# Designing a nanobody against a bacterial antibiotic biosynthesis monooxygenase

The target is a bacterial antibiotic biosynthesis monooxygenase, with the sequence: MKYGLQGSFIAVEGRGDKLASVLLEAAGLMQNAEGCLHYIVGQYEDDPDRIYIHEVWESKEHHDHSLNLEGVGELISMARPLIKDKPKSVSINILGGTGLD

The starting nanobody, numbered sequentially along its chain and not by an antibody scheme: QVQLQESGGGLVQPGGSLRLSCAASGSTSSIALMGWYRQVPGKERELVATILRAGVTTFADSARGRFTISRGNAKNTVYLQMNNLKPEDTAVYYCWSESFTGIDDKTWGQGTQVTVSS

Every structure and every effect on binding described here is inferred by computation, and none has been measured.

## CDR3 and CDR1 at the target's Lys18 and Ser21

The starting nanobody is the baseline, and the first step mutates its glycine 102 to lysine, in CDR3. This is predicted to diminish binding. Gly102 forms a backbone hydrogen bond with the target's Lys18, whereas the variant has no reliable placement on the target, so its contacts cannot be read. Glycine can adopt backbone angles that are difficult for other residues, and the loop may need that freedom here. A new positive charge near Lys18 could also be repelled. The mutation is set aside.

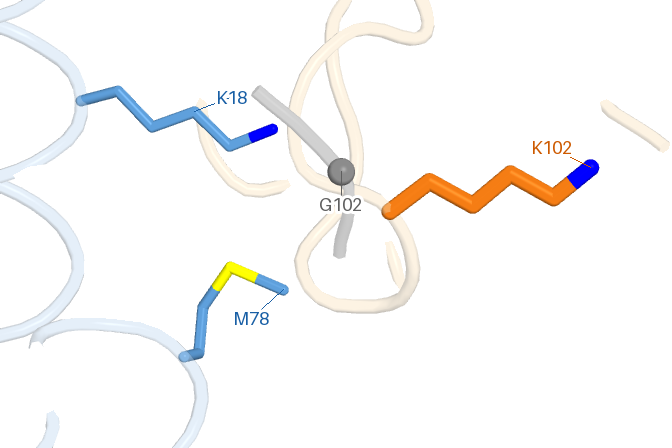
Glycine 102 to lysine, with the target's Lys18 and Met78; in the close-ups, the old side chain is gray, the new one orange and the target's residues blue. Each close-up shows one of several predicted models, with close polar atoms joined by dashes; the discussion ignores those that don't recur across predictions.

Next, the nanobody's serine 99 changes to tyrosine, and predicted affinity is much lower. Ser99 also hydrogen-bonds to the target's Lys18 through its backbone. Tyrosine has the same backbone atoms, yet the model can no longer settle on a bound arrangement. A plausible reading is that a large aromatic ring does not fit within this part of CDR3 and distorts the loop. The baseline keeps its serine.

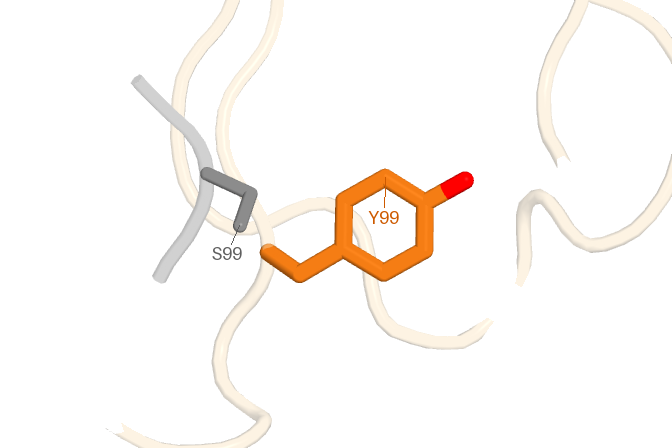
Serine 99 to tyrosine, with no target residue near enough to be drawn.

In the nanobody's CDR1, mutating leucine 33 to alanine is expected to reduce affinity sharply. Leu33 lies against the target's Asp17 and Lys18, and with alanine the docking becomes uncertain. Charged residues have nonpolar carbons between backbone and tip, which a leucine can cover. Cutting it back to a methyl group probably leaves a gap there, and Leu33 stays.

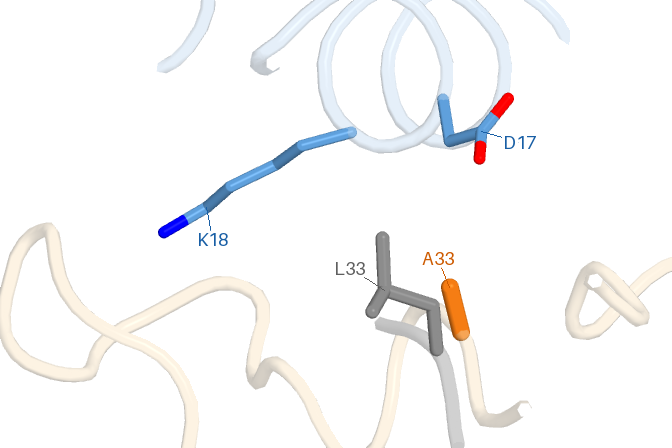
Leucine 33 to alanine, beside the target's Asp17 and Lys18.

With the neighboring mutation, alanine 32 to arginine, the nanobody is far less likely to bind, by the model. The backbone of Ala32 makes a hydrogen bond to the target's Ser21, while the arginine variant yields no trustworthy complex. A backbone bond requires the chains to approach closely, which may leave too little room for a long, charged side chain. Alanine is retained.

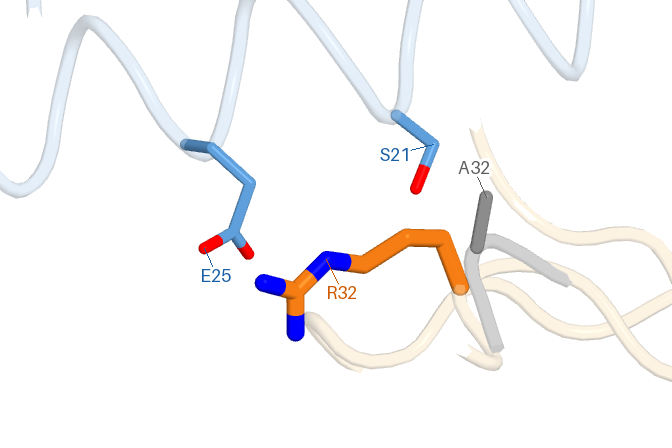
Alanine 32 to arginine, with the variant laid onto the baseline's pose and the target's Ser21 and Glu25 shown.

## The acidic residues and the middle of CDR3

Changing the nanobody's glutamate 98 to tryptophan is predicted to be very harmful. Glu98 forms salt bridges with the target's Arg15 and Lys18, and after the change the model cannot place the binder with any certainty. Tryptophan removes a negative charge that complements this basic patch and adds a bulky ring system. Either could be responsible, and this step does not separate them. The baseline is unchanged.

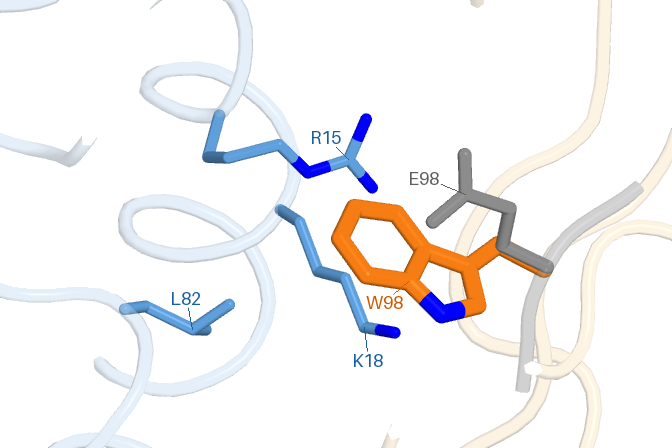
Glutamate 98 to tryptophan, with the variant laid onto the baseline's pose near the target's Arg15, Lys18 and Leu82.

The following step takes the nanobody's aspartate 105 to threonine, and predicted affinity again falls a long way. Asp105 pairs with the target's Lys18 in a salt bridge, and the threonine variant has no well-defined binding mode. Threonine is polar and similar in size to aspartate, but neutral. This step therefore suggests more directly than the previous one that negative charge matters near Lys18. Aspartate remains.

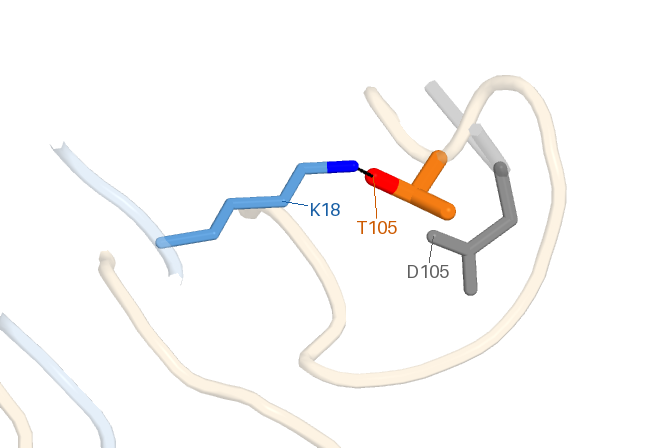
Aspartate 105 to threonine, next to the target's Lys18.

Mutating the nanobody's threonine 101 to arginine is predicted to diminish binding greatly. Thr101 belongs to the stretch of CDR3 whose backbone hydrogen-bonds to the target's Lys18. With arginine, the position of the whole nanobody is in doubt. The longer side chain may crowd the interface, or its positive charge may be unwelcome in a loop that surrounds a lysine. It is not carried forward.

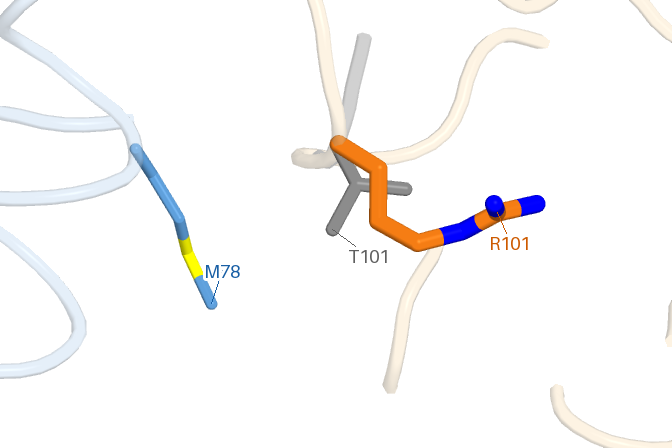
Threonine 101 to arginine, with the target's Met78.

The nanobody's phenylalanine 100 then changes to tyrosine, which is expected to reduce affinity severely. The Phe100 ring nestles among the target's Ser21, Val22, Glu25 and Met78, but no dependable complex emerges with tyrosine. The only chemical difference is a hydroxyl at the tip of the ring. The likely lesson is that this site is snug and partly nonpolar, so a hydroxyl either clashes or gives up its water without finding a partner. Phenylalanine is kept.

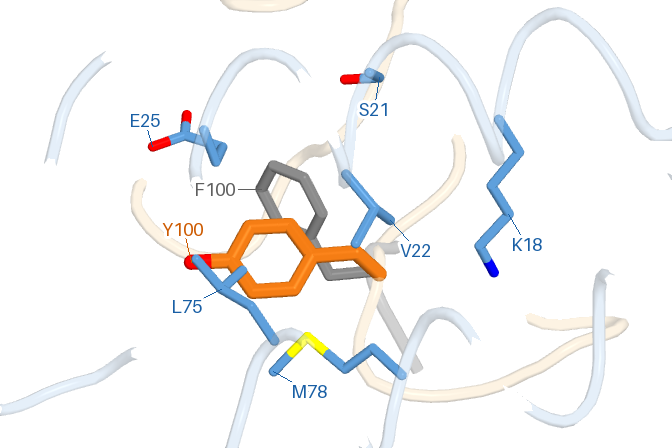
Phenylalanine 100 to tyrosine, among the target's Lys18, Ser21, Val22, Glu25, Leu75 and Met78.

Back at nanobody position 99, serine 99 to glycine is predicted to be harmful, though less so than tyrosine. Glycine could in principle preserve the serine's backbone bond to the target's Lys18, but the modelled complex is too uncertain to tell. Since both removing the side chain and greatly enlarging it are unfavorable, a small side chain may help hold the loop in shape. Glycine would leave it more flexible and more costly to order on binding. Serine stays in the baseline.

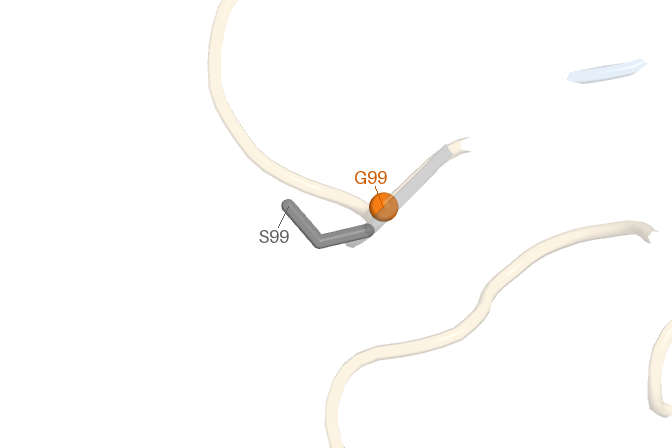
Serine 99 to glycine, where no target residue lies within drawing range.

When the nanobody's phenylalanine 100 changes to tryptophan, predicted affinity is far lower. The original ring's fit against the target's Ser21, Val22, Glu25 and Met78 gives way to an unresolved binding mode. Tryptophan, like tyrosine, is larger than phenylalanine and carries a polar group. Together, these steps suggest that being aromatic is not enough, and that the site favors the size and nonpolar character of a plain phenyl ring. The baseline is still the starting sequence.

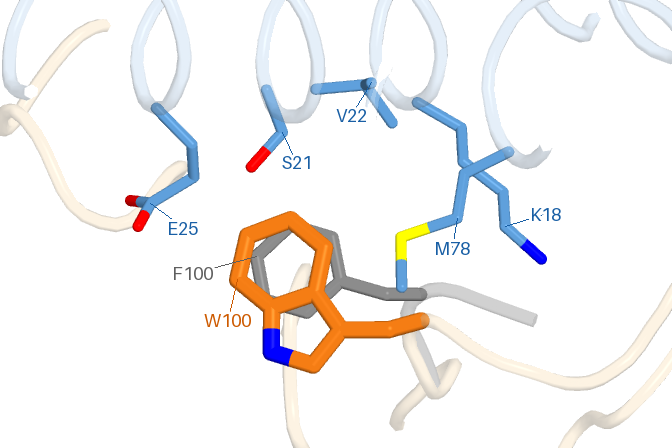
Phenylalanine 100 to tryptophan, with the variant laid onto the baseline's pose beside the target's Lys18, Ser21, Val22, Glu25 and Met78.

## CDR2 along the target's helix, and CDR3 alongside it

In the nanobody's CDR2, mutating leucine 52 to methionine is predicted to boost binding. Methionine rests against the same target residues as leucine does: Asp17, Ala20 and Ser21. The gain is therefore not explained by a new partner. Methionine is similarly hydrophobic but unbranched and more flexible, so it may follow the helix surface more closely. Met52 enters the baseline.

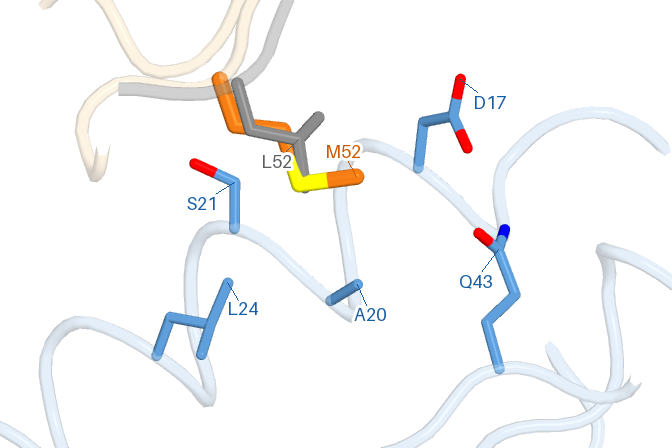
Leucine 52 to methionine, with the target's Asp17, Ala20, Ser21, Leu24 and Gln43.

On this new baseline, isoleucine 103 to lysine in CDR3 makes the nanobody less likely to bind, by the model. Here Ile103 makes a backbone hydrogen bond to the target's Arg15 and leans against Arg15 and Pro81. Lys103 keeps no consistent contact with the target. The effect also spreads along the loop, as the nanobody's Thr101 and Gly102 lose their backbone bonds to the target's Lys18. This suggests that the hydrophobic isoleucine anchors CDR3, whereas a positive side chain near Arg15 lets it pull away. Isoleucine is retained.

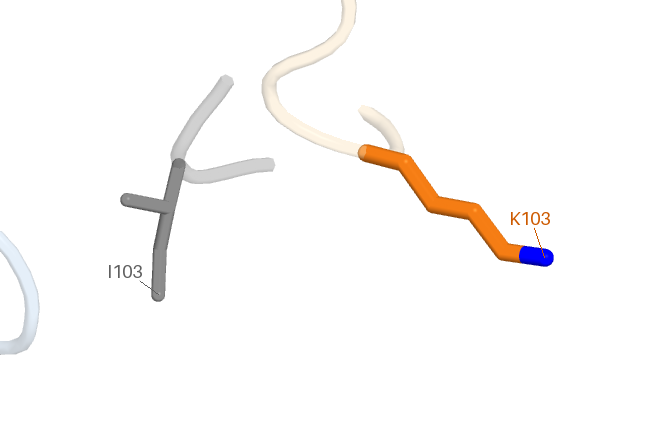
Isoleucine 103 to lysine, with the earlier binder laid onto the new pose and no target residue close enough to draw.

Changing the nanobody's arginine 53 to lysine, in CDR2, is expected to enhance affinity. Each side chain lies along the target's Glu25 and forms a salt bridge with it, so the contacts do not explain the difference. Lysine's smaller charged group may simply fit more easily. Unlike the lysine at position 103, this one faces an acidic partner. Lys53 joins Met52 in the baseline.

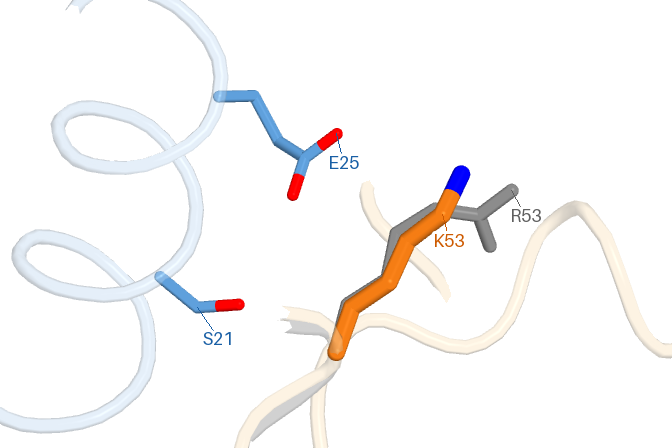
Arginine 53 to lysine, near the target's Ser21 and Glu25.

The next step mutates the nanobody's threonine 58 to lysine, and predicted affinity is about the same. Thr58 hydrogen-bonds to the target's Asp17. Lys58 instead lies against Asp17, forms a salt bridge with it and reaches the target's Gln43 with a hydrogen bond. A richer set of contacts need not mean a better design: the cost of immobilizing a long side chain and stripping water from its charge may cancel the gain. The baseline keeps threonine.

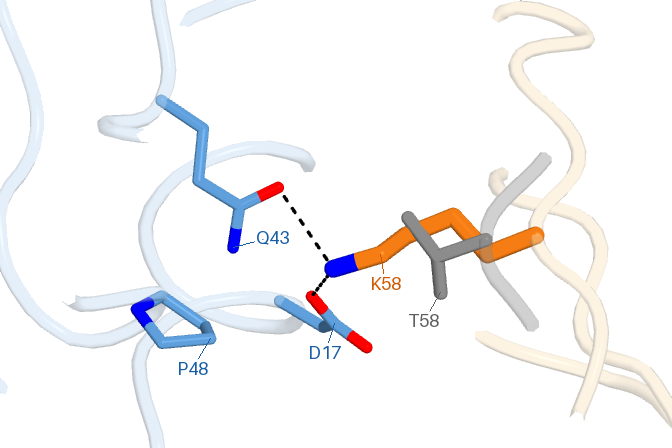
Threonine 58 to lysine, with the target's Asp17, Gln43 and Pro48.

Mutating the nanobody's alanine 54 to leucine is predicted to be strongly harmful. Ala54 sits against the target's Leu24, and the leucine variant cannot be docked convincingly. A larger hydrophobic residue might seem a natural partner for Leu24, but it helps only if there is space to fill. The methyl group probably takes up what room there is. Alanine stays.

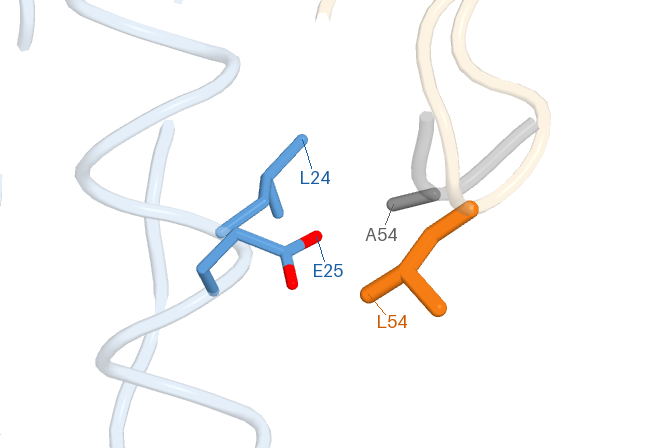
Alanine 54 to leucine, with the variant laid onto the baseline's pose by the target's Leu24 and Glu25.

In CDR3, serine 99 to threonine makes the nanobody more likely to bind, by the model. Thr99 preserves the backbone hydrogen bond to the target's Lys18. Elsewhere, the nanobody's Thr50 regains the hydrogen bond and close packing with the target's Asp17 that it has in the starting design but lacks in the current baseline. Threonine keeps serine's hydroxyl and adds a methyl branch that restricts the backbone. It may steady the loop without crowding it, which fits the predicted losses with both flexible glycine and bulky tyrosine. Thr99 is carried forward with Met52 and Lys53.

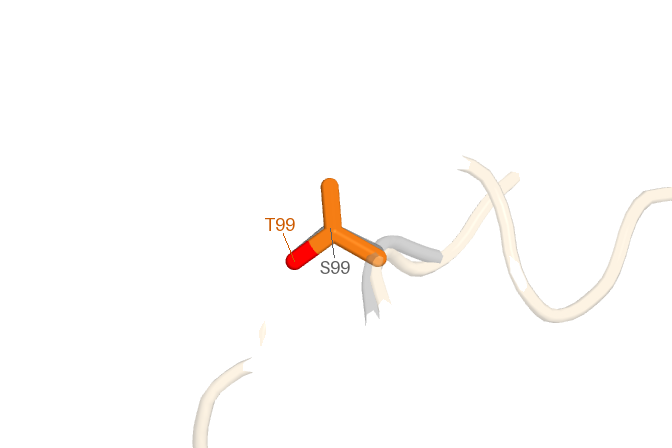
Serine 99 to threonine, with no target residue close enough to appear.

Changing the nanobody's threonine 58 to leucine is predicted to be harmless but no help. Leucine trades the hydrogen bond to the target's Asp17 for packing against the same residue, and the nanobody's Thr50 loses its hold on Asp17. The new packing may offset those losses, or the Thr50 contact may count for little, a reason not to credit it alone for the previous step's gain. With threonine, lysine and leucine all faring similarly, position 58 appears tolerant. The baseline keeps Thr58.

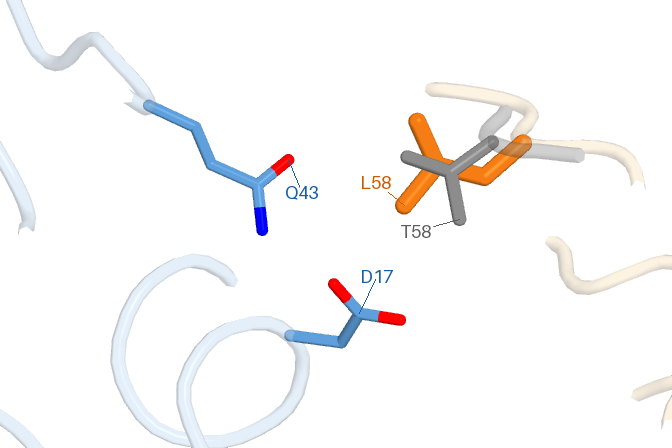
Threonine 58 to leucine, beside the target's Asp17 and Gln43.

## The whole interface

The best design combines leucine 52 to methionine, arginine 53 to lysine and serine 99 to threonine. Its interface is modelled with confidence, and its predicted affinity is much higher than that of the starting nanobody.

Its sequence is: QVQLQESGGGLVQPGGSLRLSCAASGSTSSIALMGWYRQVPGKERELVATIMKAGVTTFADSARGRFTISRGNAKNTVYLQMNNLKPEDTAVYYCWSETFTGIDDKTWGQGTQVTVSS

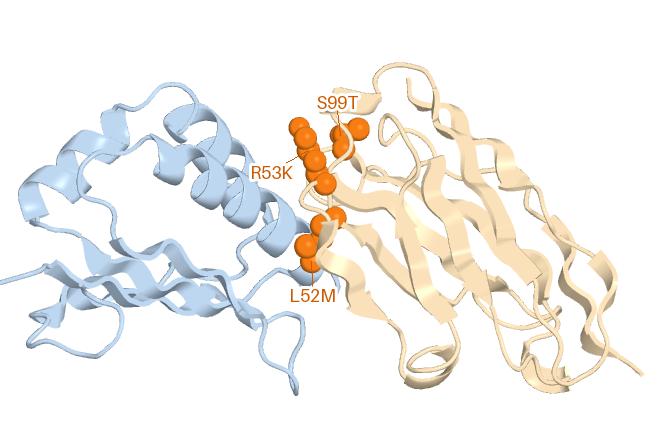
The final complex, with the target in pale blue, the nanobody in pale orange and the side chains that differ from the start as orange spheres.

Against this target, the predictions favor a binder that surrounds Lys18 and follows the helix from Asp17 to Glu25. They favor acidic side chains at nanobody positions 98 and 105, facing the target's basic patch of Arg15 and Lys18, and a positive one at position 53, with lysine preferred to arginine opposite the target's Glu25. The CDR3 backbone around Lys18 appears best served by Thr99, Thr101 and Gly102, with Ile103 as a hydrophobic anchor against the target's Arg15 and Pro81.

For packing, the predictions favor phenylalanine at nanobody position 100, leucine at 33 and methionine at 52, with small alanines at 32 and 54 where the chains seem to come close. Position 58 accepts varied chemistry without predicted gain. They disfavor positive side chains at 101 to 103, loss of the CDR3 acids, a larger ring at 100, bulk at 32, 54 or 99, and trimming of the side chains at 33 or 99. The favored changes are conservative ones that keep the existing chemistry and adjust its shape.